The target is the HTH-type transcriptional repressor YvoA: MILNLDFNSDKPIYIQIREEIIKSIAKGDLEINESLPSVRALADEIGINLHTVSKAYNLLKDEGYINIDRRKGAIVNNLPIKKEESNFNNIKEQIELLVAESYLKGIEKDEFIDLCENYFKMYEVKK

The starting nanobody, numbered sequentially along its chain, is: EVQLLESGGGEVQPGGSLRLSCAASGFTFSDYYMSWYRQAPGKQREWVSTITTKGVTWYAESVKGRFTISRDNAKNTLYLQMSSLRAEDTAVYYCARHEKGGIIILVNRPAVWGQGTLVTVKP

Nothing here has been measured: all structures and effects on binding are computed predictions.

## Trial 1: Gly55 and Ile104

G55K+I104W is predicted to bind far worse than the starting design, which serves as the reference. Binder Gly55 only grazes target Lys126, whereas Ile104 pairs its backbone with target Met1 and Leu3 and rests against Ile2. A bulky indole may disrupt that pairing, but the variant has no reliable pose, and neither substitution can be blamed alone.

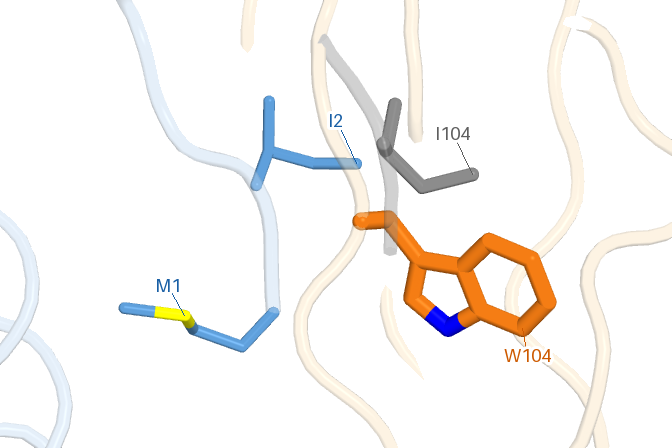
I104W beside target Met1 and Ile2, with the old side chain gray, the new one orange and target residues blue. Dashes in these pictures mark polar contacts in a single prediction; the discussion ignores those that don't recur across predictions.

## Trial 2: Lys54 and Val107

K54Y+V107I is predicted to be strongly deleterious. Binder Lys54 forms salt bridges with target Glu31 and Glu34 and a hydrogen bond to the Asp29 backbone, while binder Val107 scarcely reaches the target. Removing a positive charge from this acidic patch is a plausible cause, although the variant cannot be placed with confidence.

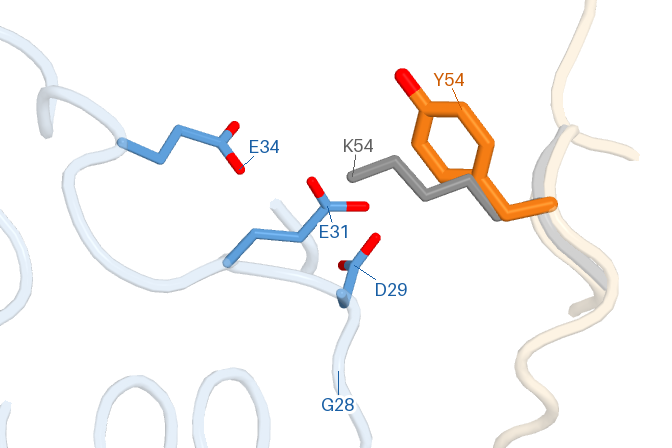
K54Y, overlaid on the reference pose, near target Asp29, Glu31 and Glu34.

## Trial 3: Lys54 and Trp58

With K54R+W58Y, predicted binding is weaker. Binder Arg54 keeps the salt bridge to target Glu31 but not to Glu34. Binder Trp58 lies against target Ile2, Lys23, Ser24 and Lys27; tyrosine gives up Lys23 and hydrogen-bonds to Ser24 and Asp29. The new bonds apparently do not repay the combined losses.

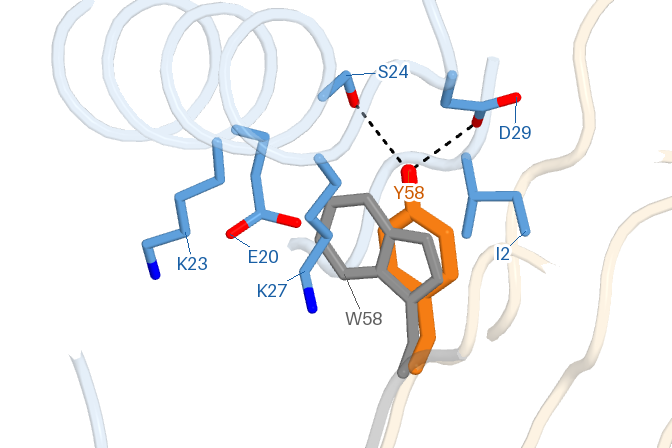
W58Y among target Ile2, Lys23, Ser24, Lys27 and Asp29.

## Trial 4: Gly101

G101K is predicted to be beneficial, and the variant becomes the reference. Neither residue at this CDR3 position touches the target consistently, so direct contacts do not explain the gain. Nearby, binder Ile103 now makes a backbone hydrogen bond with target Met1, as binder Gly102 does in the starting design.

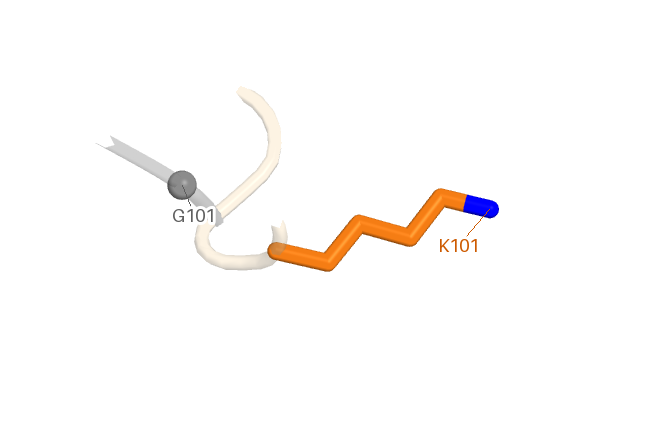
G101K, with no target residue close enough to be drawn.

## Trial 5: Thr52 and Trp58

The T52N+W58E variant is expected to be a much weaker binder. Its Asn52 gains a hydrogen bond to target Asp29, and its Glu58 a salt bridge to target Lys27. However, packing against target Lys23 and Ser24 disappears, and binder Lys54 loses its bonds to target Asp29 and Glu34. Added polar contacts seem a poor exchange for the broad indole surface.

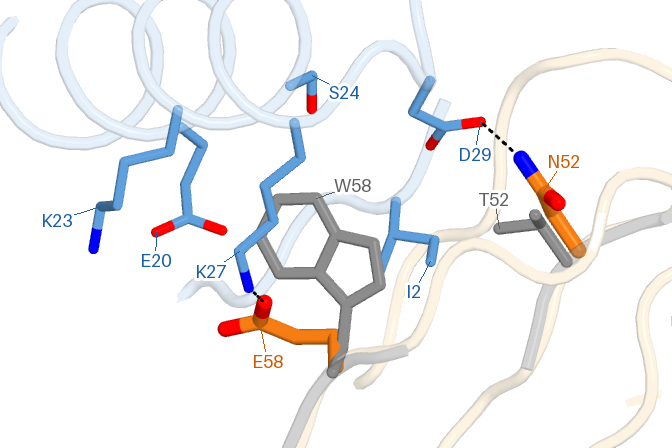
T52N+W58E with target Ile2, Lys23, Ser24, Lys27 and Asp29.

## Trial 6: Thr50 and Ile103

T50Y+I103Y is predicted to be very harmful. In the reference, binder Thr50 touches target Ile2, and binder Ile103 sits against target Pro37. Either site may lack room for an aromatic ring, but no dependable pose emerges to show which.

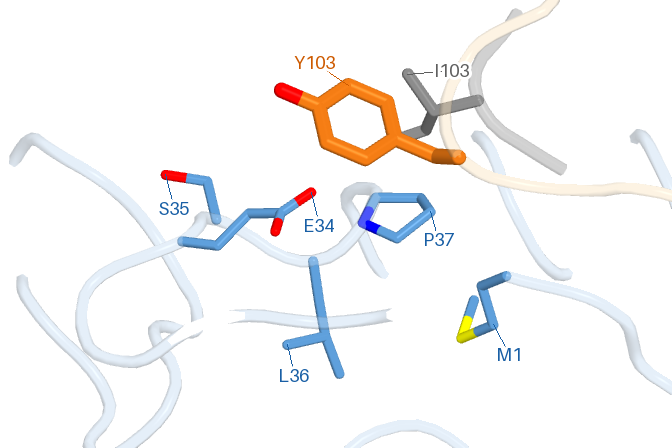
I103Y near target Met1, Glu34 and Pro37.

## Trial 7: Tyr33 and Arg109

Predicted binding is far weaker with Y33M+R109S. Binder Tyr33 contacts target Ile2 and hydrogen-bonds to Asp29, while binder Arg109 bonds to the backbone of target Glu45. Methionine lacks the hydroxyl and serine the reach, so both bonds are probably lost, though the variant's placement is uncertain.

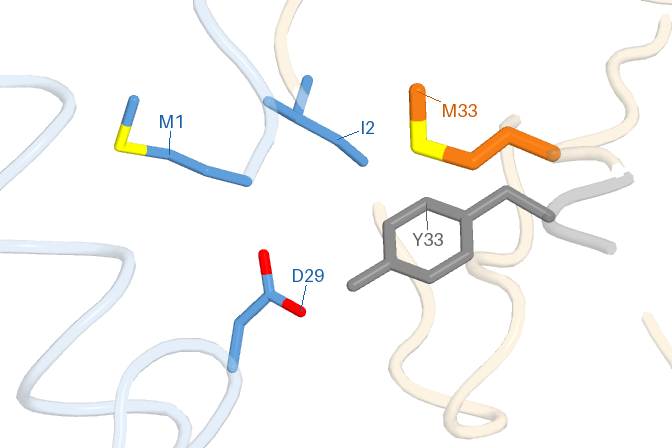
Y33M beside target Met1, Ile2 and Asp29.

## Trial 8: Val56 and Ile103

V56I+I103G is predicted to bind better, and both substitutions join G101K in the reference. Binder Ile56 keeps valine's contacts with target Lys27 and Asp29 and extends to Gly28. Binder Gly103 leaves target Pro37 but retains the backbone bond to Met1, which needs no side chain.

Elsewhere, binder Val107 gains contact with target Ile2 as binder Tyr33 loses it, and binder Lys54 releases target Asp29 and Glu34. Fuller packing or a more pliable loop could account for the net gain.

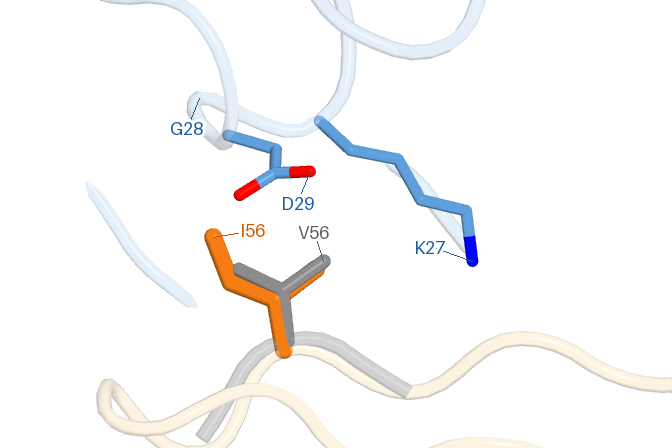
V56I against target Lys27, Gly28 and Asp29.

## Trial 9: Tyr33 and Trp58

Y33F+W58Y is predicted to be strongly deleterious. Binder Phe33 touches target Ile2 but has no hydroxyl to offer Asp29. Binder Tyr58 again trades contact with target Lys23 for hydrogen bonds to Ser24 and Asp29. Bonding to that aspartate from another position apparently cannot rescue the pair.

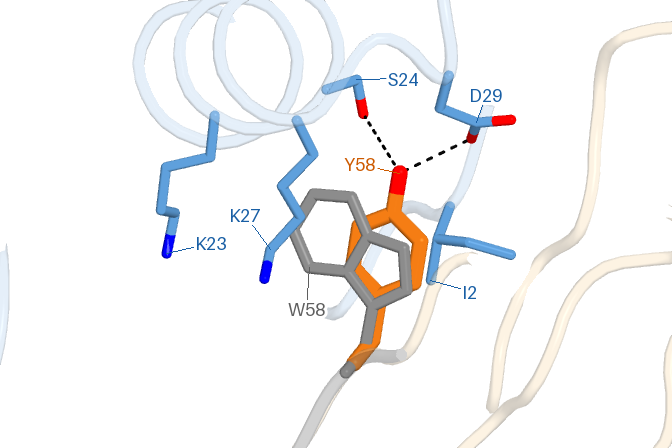
W58Y with target Ile2, Lys23, Ser24, Lys27 and Asp29.

## Trial 10: Ile104 and Ile105

I104V+I105V is predicted to be helpful and is carried into the reference. Binder position 105, as isoleucine or valine, pairs with the backbone of target Met1 and Leu3, the role that position 104 has in the starting design. Binder Val104 keeps contact with target Leu42 and Glu45 and exchanges Pro37 for Met1 and Leu3. Valine preserves the β-branching that suits an extended strand, and its smaller size may let the loop settle closer.

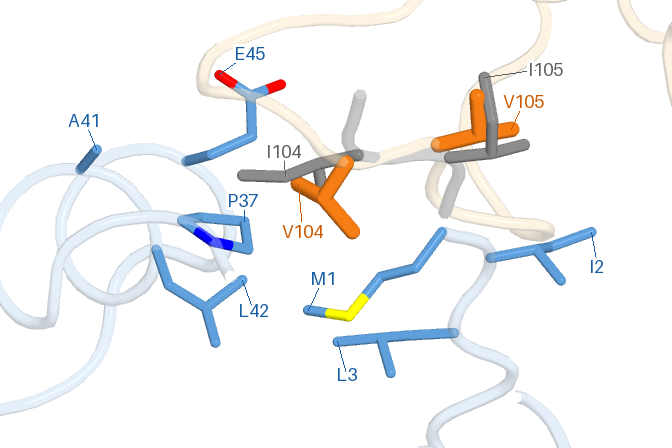
I104V+I105V among target Met1, Ile2, Leu3, Pro37, Leu42 and Glu45.

## Trial 11: Val107

V107H is predicted to bind far worse. Binder Val107 nestles against target Ile2, Leu3 and Asn4. Histidine keeps the backbone bond to target Leu3 and adds a hydrogen bond to Asn4, but loses the packing against Leu3. The site appears to prefer a compact, nonpolar side chain.

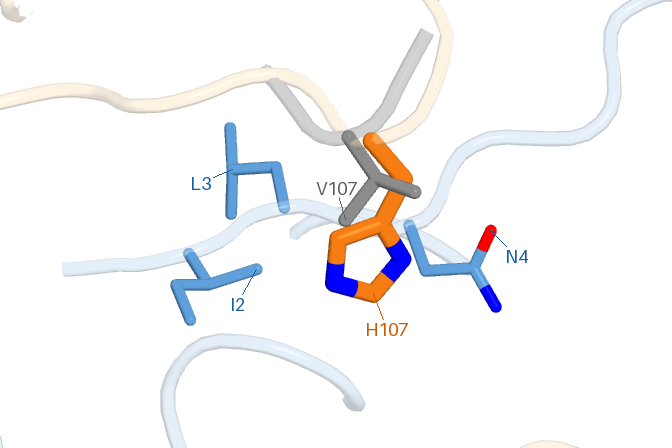
V107H beside target Ile2, Leu3 and Asn4.

## Trial 12: Gly103

G103D is expected to give a weaker binder. The backbone hydrogen bond to target Met1 disappears, binder Val104 shifts from target Met1 to Pro37, and binder Lys101 loses a contact it has by now made with target Glu45. Aspartate may disfavor the local geometry needed for backbone pairing, which both glycine and isoleucine allow.

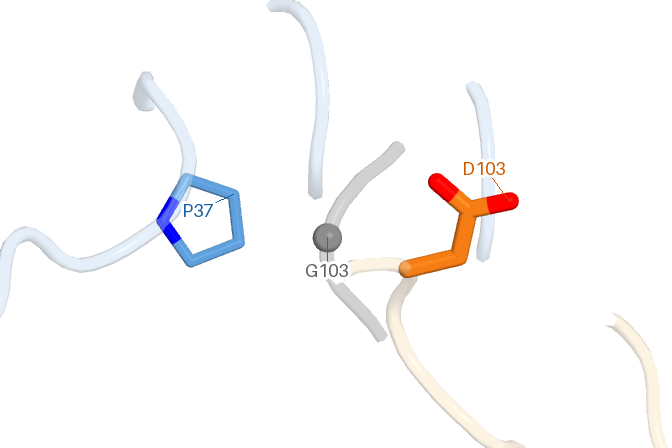
G103D near target Pro37.

## Trial 13: Ile56

I56D is predicted to be very harmful. Binder Ile56 covers target Lys27, Gly28 and Asp29. Aspartate would remove that nonpolar cover and bring a negative charge close to target Asp29. This is a likely explanation, though there is no trustworthy pose to check it against.

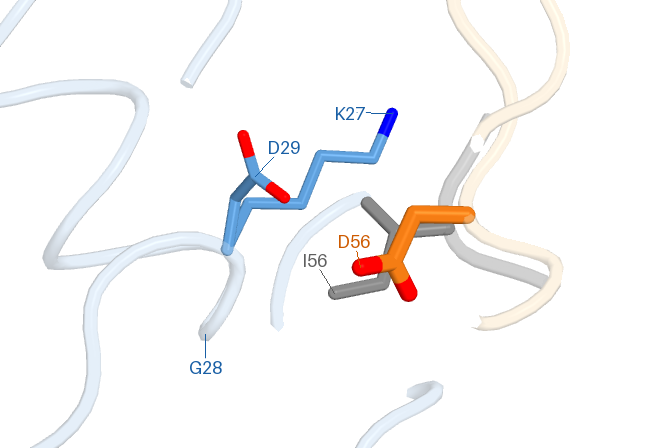
I56D with target Lys27, Gly28 and Asp29.

## Trial 14: Tyr33

With Y33M alone, predicted binding is far weaker. The hydrogen bond to target Asp29 is lost, and methionine merely brushes target Met1 and Ile2. Binder Lys101 and Val107 also lose contact with target Glu45 and Ile2, respectively. Together with trials 7 and 9, this suggests that the tyrosine hydroxyl matters.

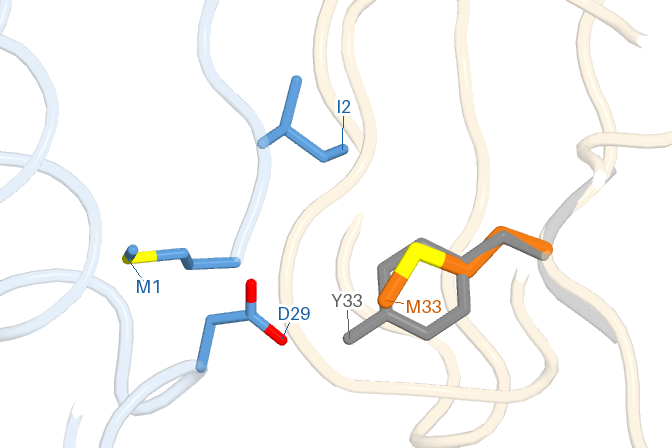
Y33M near target Met1, Ile2 and Asp29.

## Trial 15: Thr50 and Leu106

T50I+L106I is predicted to be deleterious. Binder Ile106 keeps leucine's contacts with target Glu45 and Ile46 but not Leu3. Target Ile2 still meets binder position 50 and gains binder Tyr33, yet parts from binder Val105 and Val107. Extra bulk at 50 or altered branching at 106 may loosen the CDR3 strand.

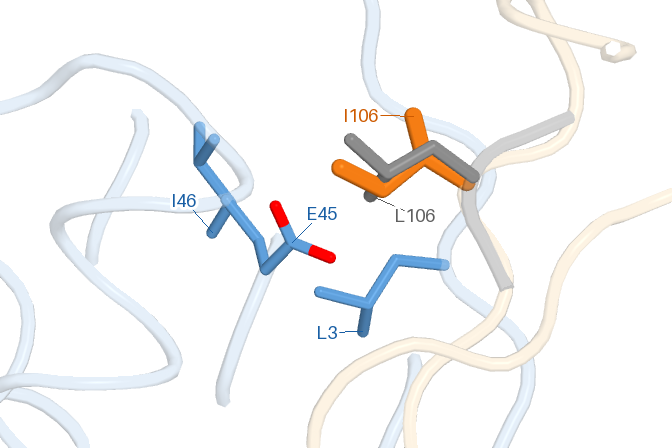
L106I against target Leu3, Glu45 and Ile46.

## Trial 16: Thr50 and Trp58

T50V+W58R is predicted to bind worse. Binder Val50, like threonine, touches target Ile2. Binder Arg58 forms a salt bridge with target Glu20, but lies near the like charge of Lys23 and loses tryptophan's packing against Ile2, Lys23 and Ser24. Binder Val105 and Val107 also shed contacts. These costs seem to outweigh the new ion pair.

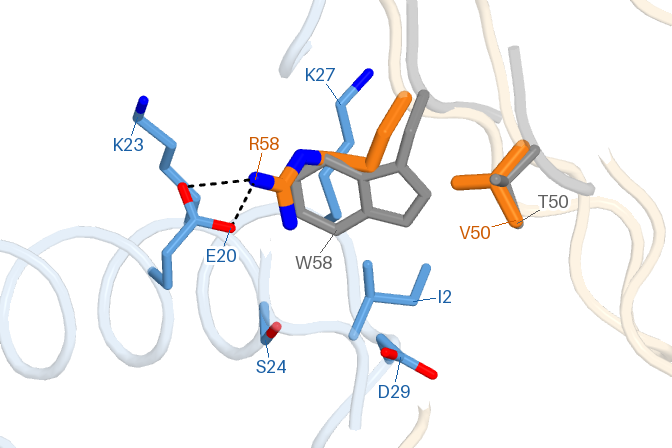
T50V+W58R among target Ile2, Glu20, Lys23, Ser24 and Lys27.

## What the target asks of a binder

The best design overall, V56I+G101K+I103G+I104V+I105V, is predicted to bind far better than the starting design: EVQLLESGGGEVQPGGSLRLSCAASGFTFSDYYMSWYRQAPGKQREWVSTITTKGITWYAESVKGRFTISRDNAKNTLYLQMSSLRAEDTAVYYCARHEKKGGVVLVNRPAVWGQGTLVTVKP

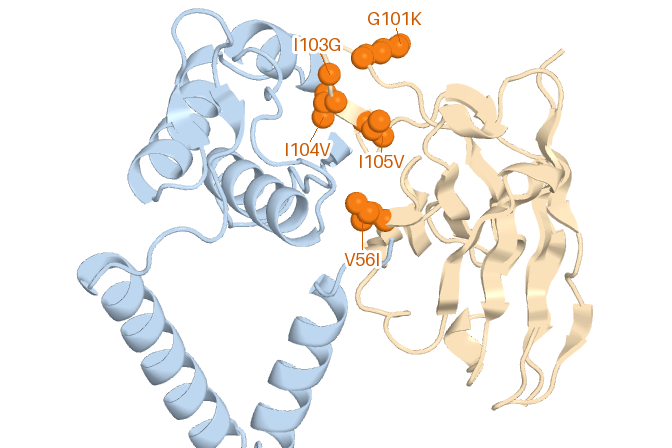
The whole final complex, with the target pale blue, the binder pale orange and side chains that differ from the start as orange spheres.

The predictions favor a CDR3 that pairs its backbone with the target's N-terminal strand through binder positions 103, 105 and 107. Glycine at 103, valines at 104, 105 and 107, and leucine at 106 suit this arrangement, with 104 and 106 also meeting the target helix around Glu45. Binder Lys101 is favored for reasons the contacts leave unclear.

Outside CDR3, the preferred binder has Tyr33 bonded to target Asp29, Lys54 paired with target Glu31, nonpolar Ile56 over target Lys27 to Asp29, and Trp58 spanning target Ile2 and the helix bearing Lys23.

The predictions argue against aspartate at binder position 56 or 103, histidine at 107 and methionine at 33. On the evidence of paired substitutions only, they also discourage replacing binder Thr50 or Lys54, or trading the broad surface of Trp58 for extra hydrogen bonds or salt bridges.